The target is DNA polymerase-3 subunit epsilon from Cytophagales, possibly a single domain of it.

Target sequence: MAKIDKKTKYLVLDTETTGVTPEDEALSIAIVDQDGQVILDTYIRPERHTEWPKAMETNGITPEFIFQGTFPTMADLTPVLEVLLQGQRVVMYGADFDTRFLPISSLEGSEVICCMNRFSEYMGVPDPKRPGEWKRHKLILAAEHVRYEWIGTPHGALADALATLAVWRFLELNDTADPETVVI

Starting nanobody, numbered sequentially along the chain: QVQLQESGGGLVQAGGSLRLSCAASGNTISNYILGWYRQAPGKERELVASISSSGYTNYADSVKGRFTISRDNAKNTVYLQMNSLKPEDTAVYYCAAPRSSVYRYDKSGKLIYDYWGQGTQVTVSS

Folding the sequences together gives this model.
């Protein structure tokens, strides 16, 4: 019998991008709250890229779709992201990745939680390629583990944000300790 | 508990080179942004270079083109190759890491690093 605890408000954020390098750009972003309500779900017009064949195979976002639309650029979105994210607690599946595509100003005073790292610690599977470290798991595998039934298609920003929320909820109920904060 | 140990500091003539190493113990830092900071006497500690798990690098303007940050995942070690050293590079150099599951950002949007090594002295003589 557990008391109902008030939890710190948090958001869940995911992006889709033209690729994984420093020169790549966000093509979509989704933000949901802790109750699964959609706060932001938009495509983003890249300013430097006209094609992304590798990323398109995964995320399904085509240049034709993006450039035929009237989607905002990341510069256009920056004031909105500042309002939504500054000072907030934000859960991302791979925080090191997604934070690279956000305006620095939107991160002011924020606390970003890496759901992937927390899940890898929960699973506790040693990584054979990196001694002393836990194996990292793709979101699809983590979602399967918590028995999440997908809303939308994997590799879409909103679908992945909702899946991340499900994984995070599972961790809140089933993982009681961050190893770095446990007092021994 | 994450432990960071810097090595490779010392005295070098201007124009010379040094390679700093930061060895990590624990399971949390090889997948995250790692930073090299330096602090000269009477100055605030400043970011010199950072590297992500995917190899993204960032450099202070004062060291671009002269310093190279890299990592060796098999050794859980991050390096700072310092070339064309100048007397202005004289400082204690620190390796730093955030917590494994939480990245905190200050009021300027800069990542707050939670773990720090003891530092290694670099002295560049004219």
């Amino acid at each position: 019998m557990a008391k109902i605890d008030k939890k710190t408000k948090y958001l869940v954020l995911d992006t889709e991008t033209t690729g994984v390098t420093p020169e790549d750009e966000a093509l979509s972003i989704a933000i949901v709250d802790q109750d699964g309500q959609v706060i932001l779900d938009t495509y983003i017009r890249p300013e430097r890229h006209t094609e992304w064949p590798k990323a398109m195979e995964t995320n399904g976002i085509t240049p034709e779709f993006i450039f035929q639309g009237t989607f905002p650029t990341m510069a256009d979105l920056t004031p909105v992201l500042e309002v939504l994210l500054q000072g907030q607690r934000v859960v991302m599946y791979g925080a090191d990745f997604d934070t690279r595509f956000l305006p620095i100003s939107s991160l002011e005073g924020s606390e970003v939680i890496c759901c992937m790292n927390r899940f890898s610690e929960y699973m506790g599977v040693p990584d054979p390629k990196r001694p002393g470290e836990w194996k990292r798991h793709k979101l699809i595998l983590a979602a399967e583990h918590v028995r999440y039934e997908w809303i939308g298609t994997p590799h879409g920003a909103l679908a992945d944000a909702l899946a991340t929320l499900a994984v995070w909820r599972f961790l809140e109920l089933n993982d009681t300790a961050d190893p770095e904060t446990v007092v021994i | 508990q994450v432990q960071l140990q810097e090595s490779g500091g010392g005295l070098v003539q201007a124009g010379g080179s040094l390679r700093l190493s930061c060895a990590a113990s624990g399971n949390t830092i090889s997948n995250y942004i790692l930073g090299w900071y330096r602090q000269a006497p009477g100055k605030e500690r400043e970011l010199v270079a950072s590297i992500s798990s995917s190899g993204y690098t960032n450099y202070a303007d004062s060291v671009k083109g002269r310093f190279t940050i890299s990592r060796d995942n098999a050794k859980n070690t991050v390096y700072l190759q310092m070339n064309s050293l100048k007397p202005e590079d004289t400082a204690v150099y620190y390796c730093a890491a955030p917590r494994s599951s939480v990245y905190r950002y200050d009021k300027s949007g800069k990542l707050i690093y939670d773990y720090w090594g003891q530092g290694t002295q670099v002295t560049v003589s004219s």

All structures and outcomes here were computed rather than measured, and experiments might show different effects.

## Trial 1

The binder replacements N31→D, S100→D and R104→M greatly reduced predicted binding. In CDR1, N31 had hydrogen-bonded to target R136. In CDR3, S100 had bonded to target N117 and E121, and R104 had rested against target E111. The variant could not be placed reliably. Adding negative charge and removing a positive one may have suited these glutamates poorly, but no single replacement could be blamed.

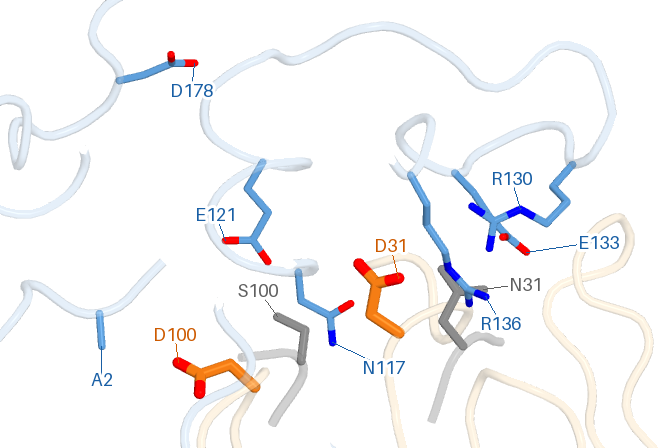
N31→D and S100→D near target N117, E121 and R136, with old side chains gray, new ones orange and target residues blue. Each close-up shows one of several predicted models, with close polar atoms joined by dashes; some don't hold up in repeat predictions, and the text doesn't count them.

## Trial 2

With G109→V in the binder's CDR3, predicted binding was essentially unchanged. The glycine had only grazed target I104 and E108, whereas valine packed against both and against L107. The extra contact brought no evident benefit, and the starting design remained the running best.

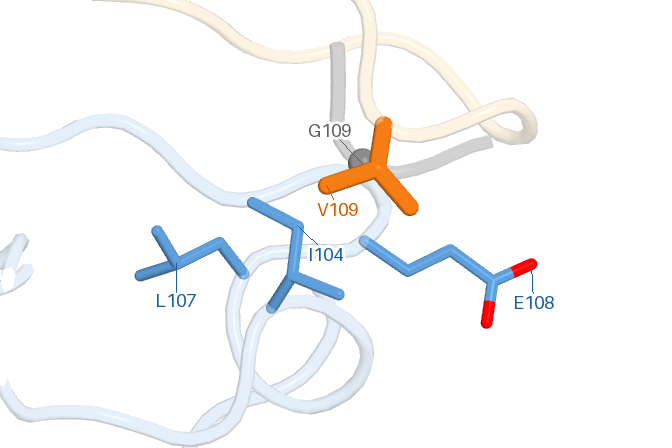
G109→V beside target I104, L107 and E108.

## Trial 3

G109→L, at the same binder position, made the design far less likely to bind, by the model. The glycine's light touch on target I104 and E108 gave way to no dependable pose. Since valine had been tolerated, the longer leucine may have exceeded the available room.

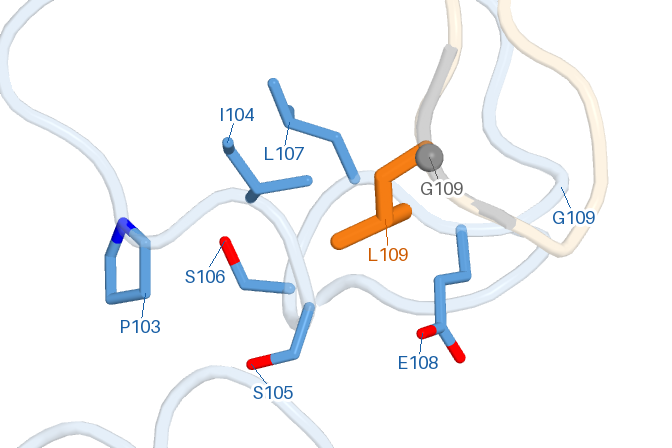
G109→L laid onto the earlier design's pose, near target I104, L107 and E108.

## Trial 4

S100→E in the binder left predicted binding about where it was. Serine's hydrogen bonds to target N117 and E121 disappeared, and the glutamate sat close to the like charge of E121, while binder V102 gained packing on target I113. The serine's bonds thus appeared dispensable, though the replacement was not kept.

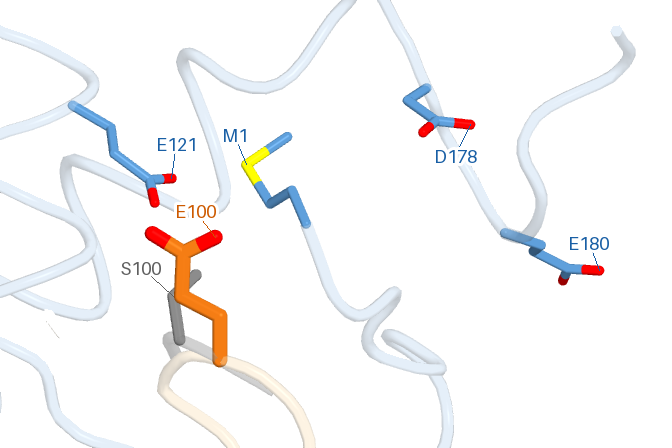
S100→E near target E121, D178 and E180.

## Trial 5

Together, binder S100→T and V102→P were predicted to destabilize the complex severely. S100 had bonded to target N117 and E121, V102 had packed against target E111, and the variant had no trustworthy pose. This stretch of CDR3 had paired backbone to backbone with a target strand. Proline might have distorted that pairing, although it was not tested apart from the threonine.

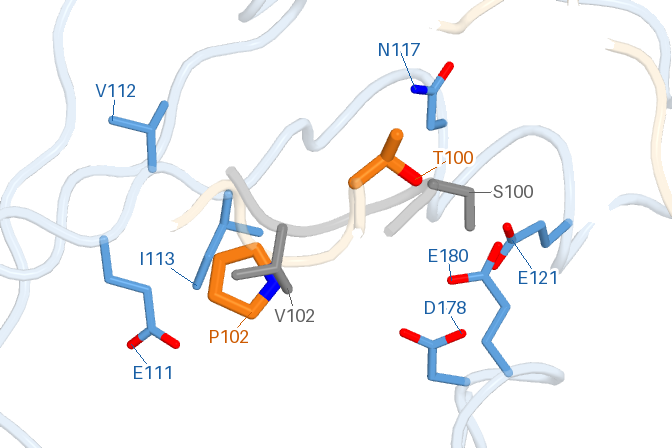
S100→T and V102→P laid onto the earlier design's pose, near target E111, V112, N117 and E121.

## Trial 6

The design carrying S101→P and Y103→I was predicted to bind much worse. These binder residues had made backbone hydrogen bonds to target C114 and V112, respectively, and the tyrosine had also packed on target A95 and D96. No reliable pose emerged. Proline lacks a backbone NH and fits poorly within paired strands, a plausible cause, but isoleucine may also have contributed.

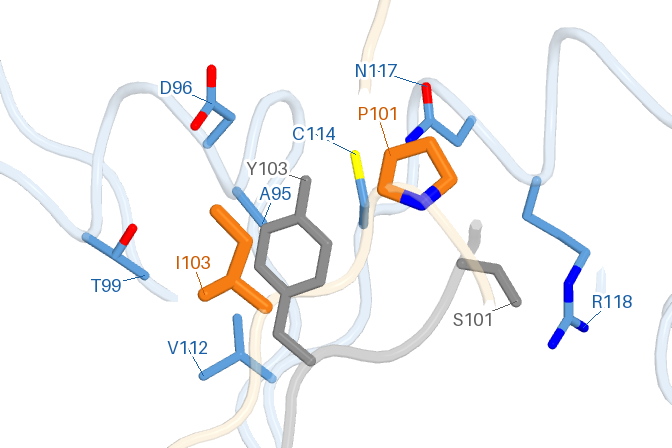
Y103→I and S101→P laid onto the earlier design's pose, near target A95, D96, V112 and C114.

## Trial 7

Predicted binding fell with S100→A, Y105→R and Y115→Q in the binder's CDR3. Alanine removed the hydroxyl of S100, which had faced target E121. Y105 had packed on target L107 and V112 while its backbone bonded to target G109 and S110, and Y115 had made no lasting contact. With the variant's placement uncertain, the contacts could not show which replacement mattered.

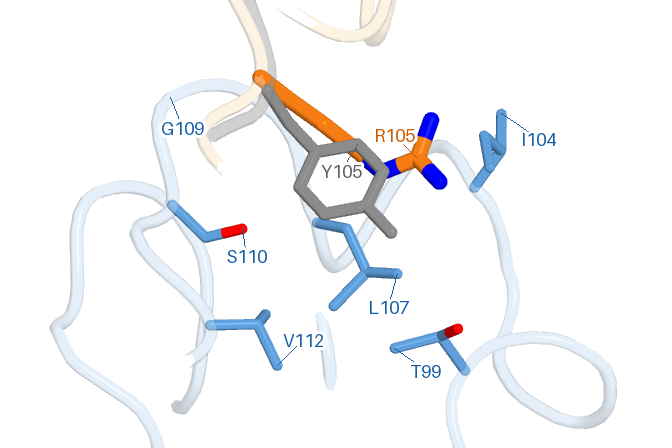
Y105→R near target L107, G109, S110 and V112.

## Trial 8

Binder G109→Y sharply reduced predicted binding. Where glycine had brushed target I104 and E108, tyrosine left the model without a convincing pose. Taken with the valine and leucine results, this suggested that the position could accommodate only a small side chain.

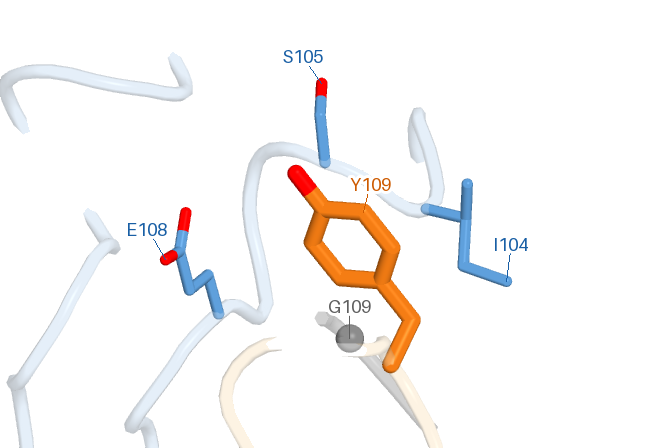
G109→Y near target I104, S105 and E108.

## Trial 9

Y103→L and Y105→F in the binder improved predicted binding, and the pair was carried into a new running best. Leucine kept the packing on target A95 and the backbone bond to V112, but no longer packed on D96. Phenylalanine retained the tyrosine's contacts and added target T99.

Elsewhere, binder Y32 and R99 reached target E180, while binder S100 lost its bond to target E121. Less polar side chains may have fitted better around target A95, L107 and V112 with the strand pairing intact, but the credit belonged to the pair.

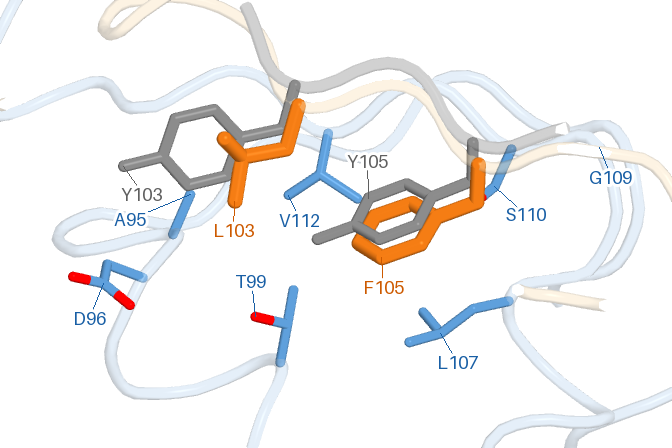
Y105→F and Y103→L against target A95, T99, L107 and V112.

## Trial 10

After the binder replacements S101→N and L103→R, the design was far less likely to bind, by the model. Asparagine bonded to target E121, giving up serine's backbone link to C114 and its packing on R118. Arginine left target A95 for a salt bridge with D96 and a hydrogen bond to T99, keeping the backbone bond to V112. The pose shifted, and binder S30 lost its bonds to target E133 and R136. The attractive new salt bridge apparently did not make up for the wider disruption.

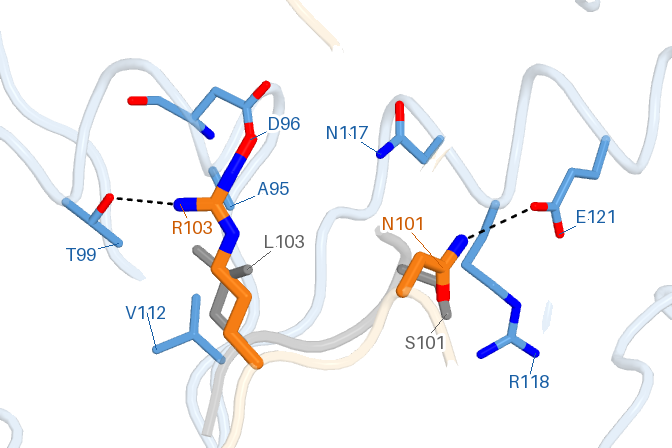
L103→R and S101→N near target A95, D96, T99 and E121.

## Trial 11

Binder N31→I and Y56→D were predicted to destabilize the complex. N31 had packed on target N117 and bonded to R136, but isoleucine, which has no polar side-chain group, only skimmed E133. In CDR2, Y56 had covered target V20, T21 and P22, while aspartate kept P22 and formed a salt bridge with target R100. The lost hydrogen bonding, the lost aromatic surface or both may have outweighed that bridge.

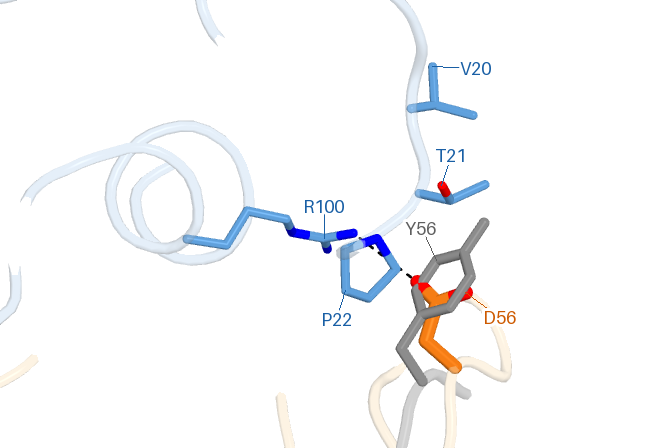
Y56→D near target V20, T21, P22 and R100.

## Trial 12

With P98→A and S101→D in CDR3, the binder was predicted to bind better and became the running best. Neither residue at position 98 held a steady contact with the target. D101 preserved the backbone bond to target C114 and packed on N117 instead of R118. CDR2 gained contacts too, with binder S52 against target D96, S53 bonded to R136 and Y56 against F97. Removing the proline may have let the loop settle differently, but the replacements were not separated.

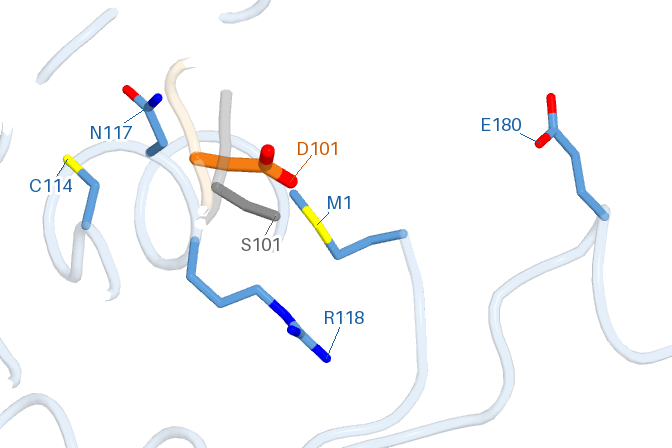
S101→D near target C114, N117 and R118.

## Trial 13

S53→W alone, in the binder's CDR2, improved predicted binding and was carried forward. Serine had offered a hydrogen bond to target R136. Tryptophan packed against target A95, D96, C114, N117 and R136, and hydrogen-bonded to D96. Its broad ring probably filled space that serine had left empty. The gain came even though binder D101 lost its backbone bond to target C114.

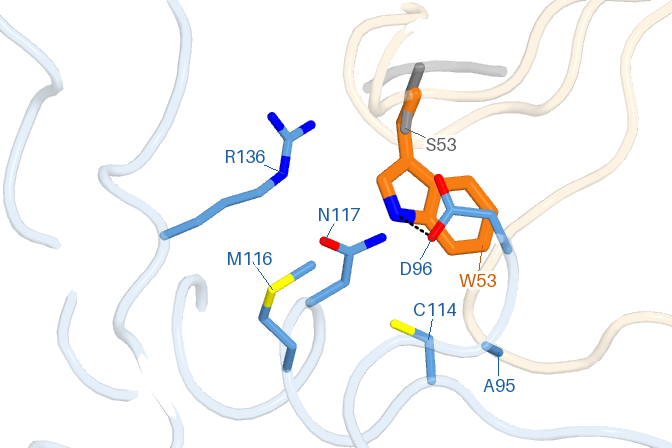
S53→W among target A95, D96, C114, N117 and R136.

## Trial 14

Predicted binding was effectively the same after binder S52→T. Both residues hydrogen-bonded to target D96 and packed against it, so the shared hydroxyl seemed to matter more than the added methyl. The running best kept its serine.

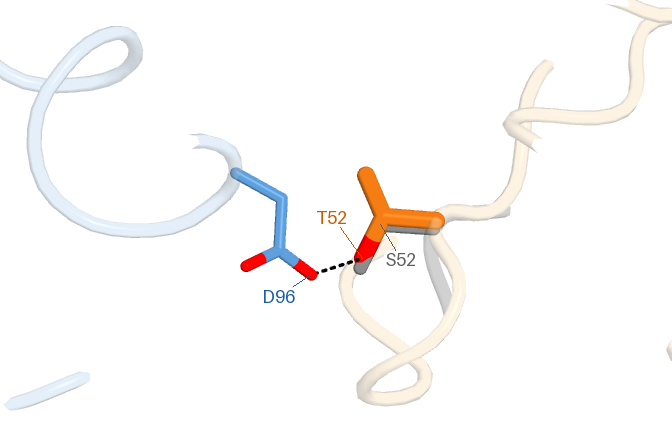
S52→T beside target D96.

## Trial 15

The binder with W53→S and S54→G was predicted to bind worse. S53 still bonded to target D96 but lost the tryptophan's extensive packing. Glycine gave up S54's hydrogen bonds to D96, and binder S52 lost its bond there as well. The result agreed with trial 13 on the value of tryptophan, leaving the glycine's own cost unclear.

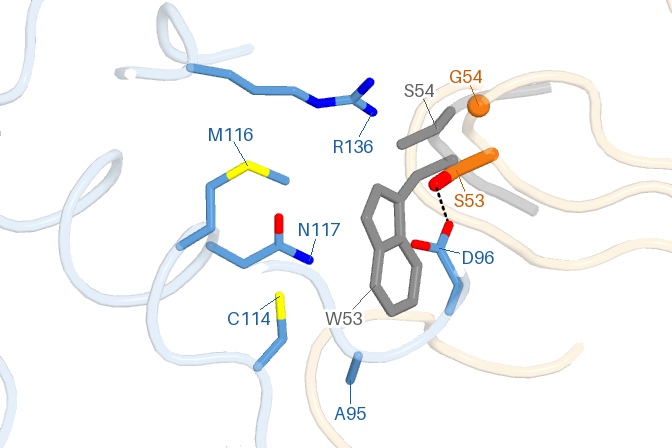
W53→S and S54→G near target A95, D96, C114, N117 and R136.

## Trial 16

Binder N31→H, D101→N and F105→R were together predicted to stabilize the complex, giving a new running best. Histidine kept the packing on target N117, traded a bond to R136 for one to E121, and packed on E121 too. D101 had contacted target M1 and A2, whereas asparagine only grazed I113, R118 and D178. Arginine lost the packing on target V112 but retained L107 and the backbone bonds to target G109 and S110. Binder R99 also gained a salt bridge with target D178.

A more positive binder may have suited the nearby acidic residues. N101 and R105 had each appeared in an unfavorable combination earlier, a reminder that a group's result need not apply to each member.

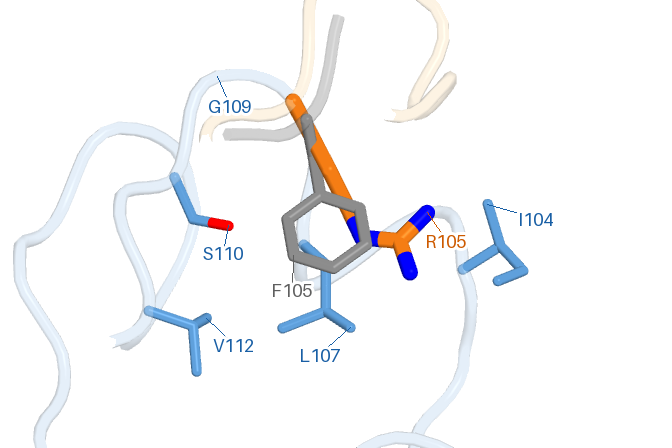
F105→R near target L107, G109, S110 and V112.

## What the target wants from a binder

The design from trial 16 was the best overall. It carried N31→H, S53→W, P98→A, S101→N, Y103→L and Y105→R, had a confidently modelled interface, and was predicted to bind far better than the start.

Final sequence: QVQLQESGGGLVQAGGSLRLSCAASGNTISHYILGWYRQAPGKERELVASISWSGYTNYADSVKGRFTISRDNAKNTVYLQMNSLKPEDTAVYYCAAARSNVLRRDKSGKLIYDYWGQGTQVTVSS

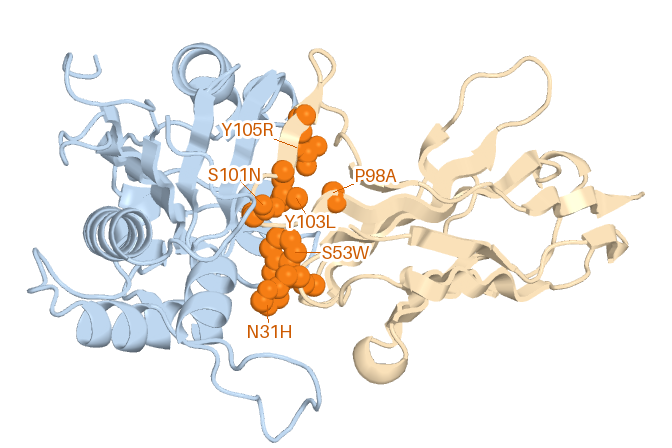
The whole final complex, with the target pale blue, the binder pale orange and side chains that differ from the start as orange spheres.

The predictions favored a CDR3 backbone paired with the target strand from G109 to C114, finally through binder positions 100, 103, 105 and 106. Leucine suited position 103. Position 105 accepted an aromatic ring or, in the last combination, arginine, each packing on target L107.

In CDR2, the clearest single gain came from tryptophan at 53, against target A95, D96, C114 and N117. Small hydroxyl side chains at binder 52 and 54 bonded to target D96, while Y56 packed on target F97 and R100. Around the acidic target residues E121, E133 and D178, the favored design placed polar or basic partners, namely binder H31, framework N73 and R99, though their individual worth was not established.

The predictions argued against leucine or tyrosine at binder 109 and against shrinking W53. Less directly, since these came in combinations, they discouraged proline at binder 101 or 102 and new salt bridges from binder 56 or 103 made at the expense of existing packing.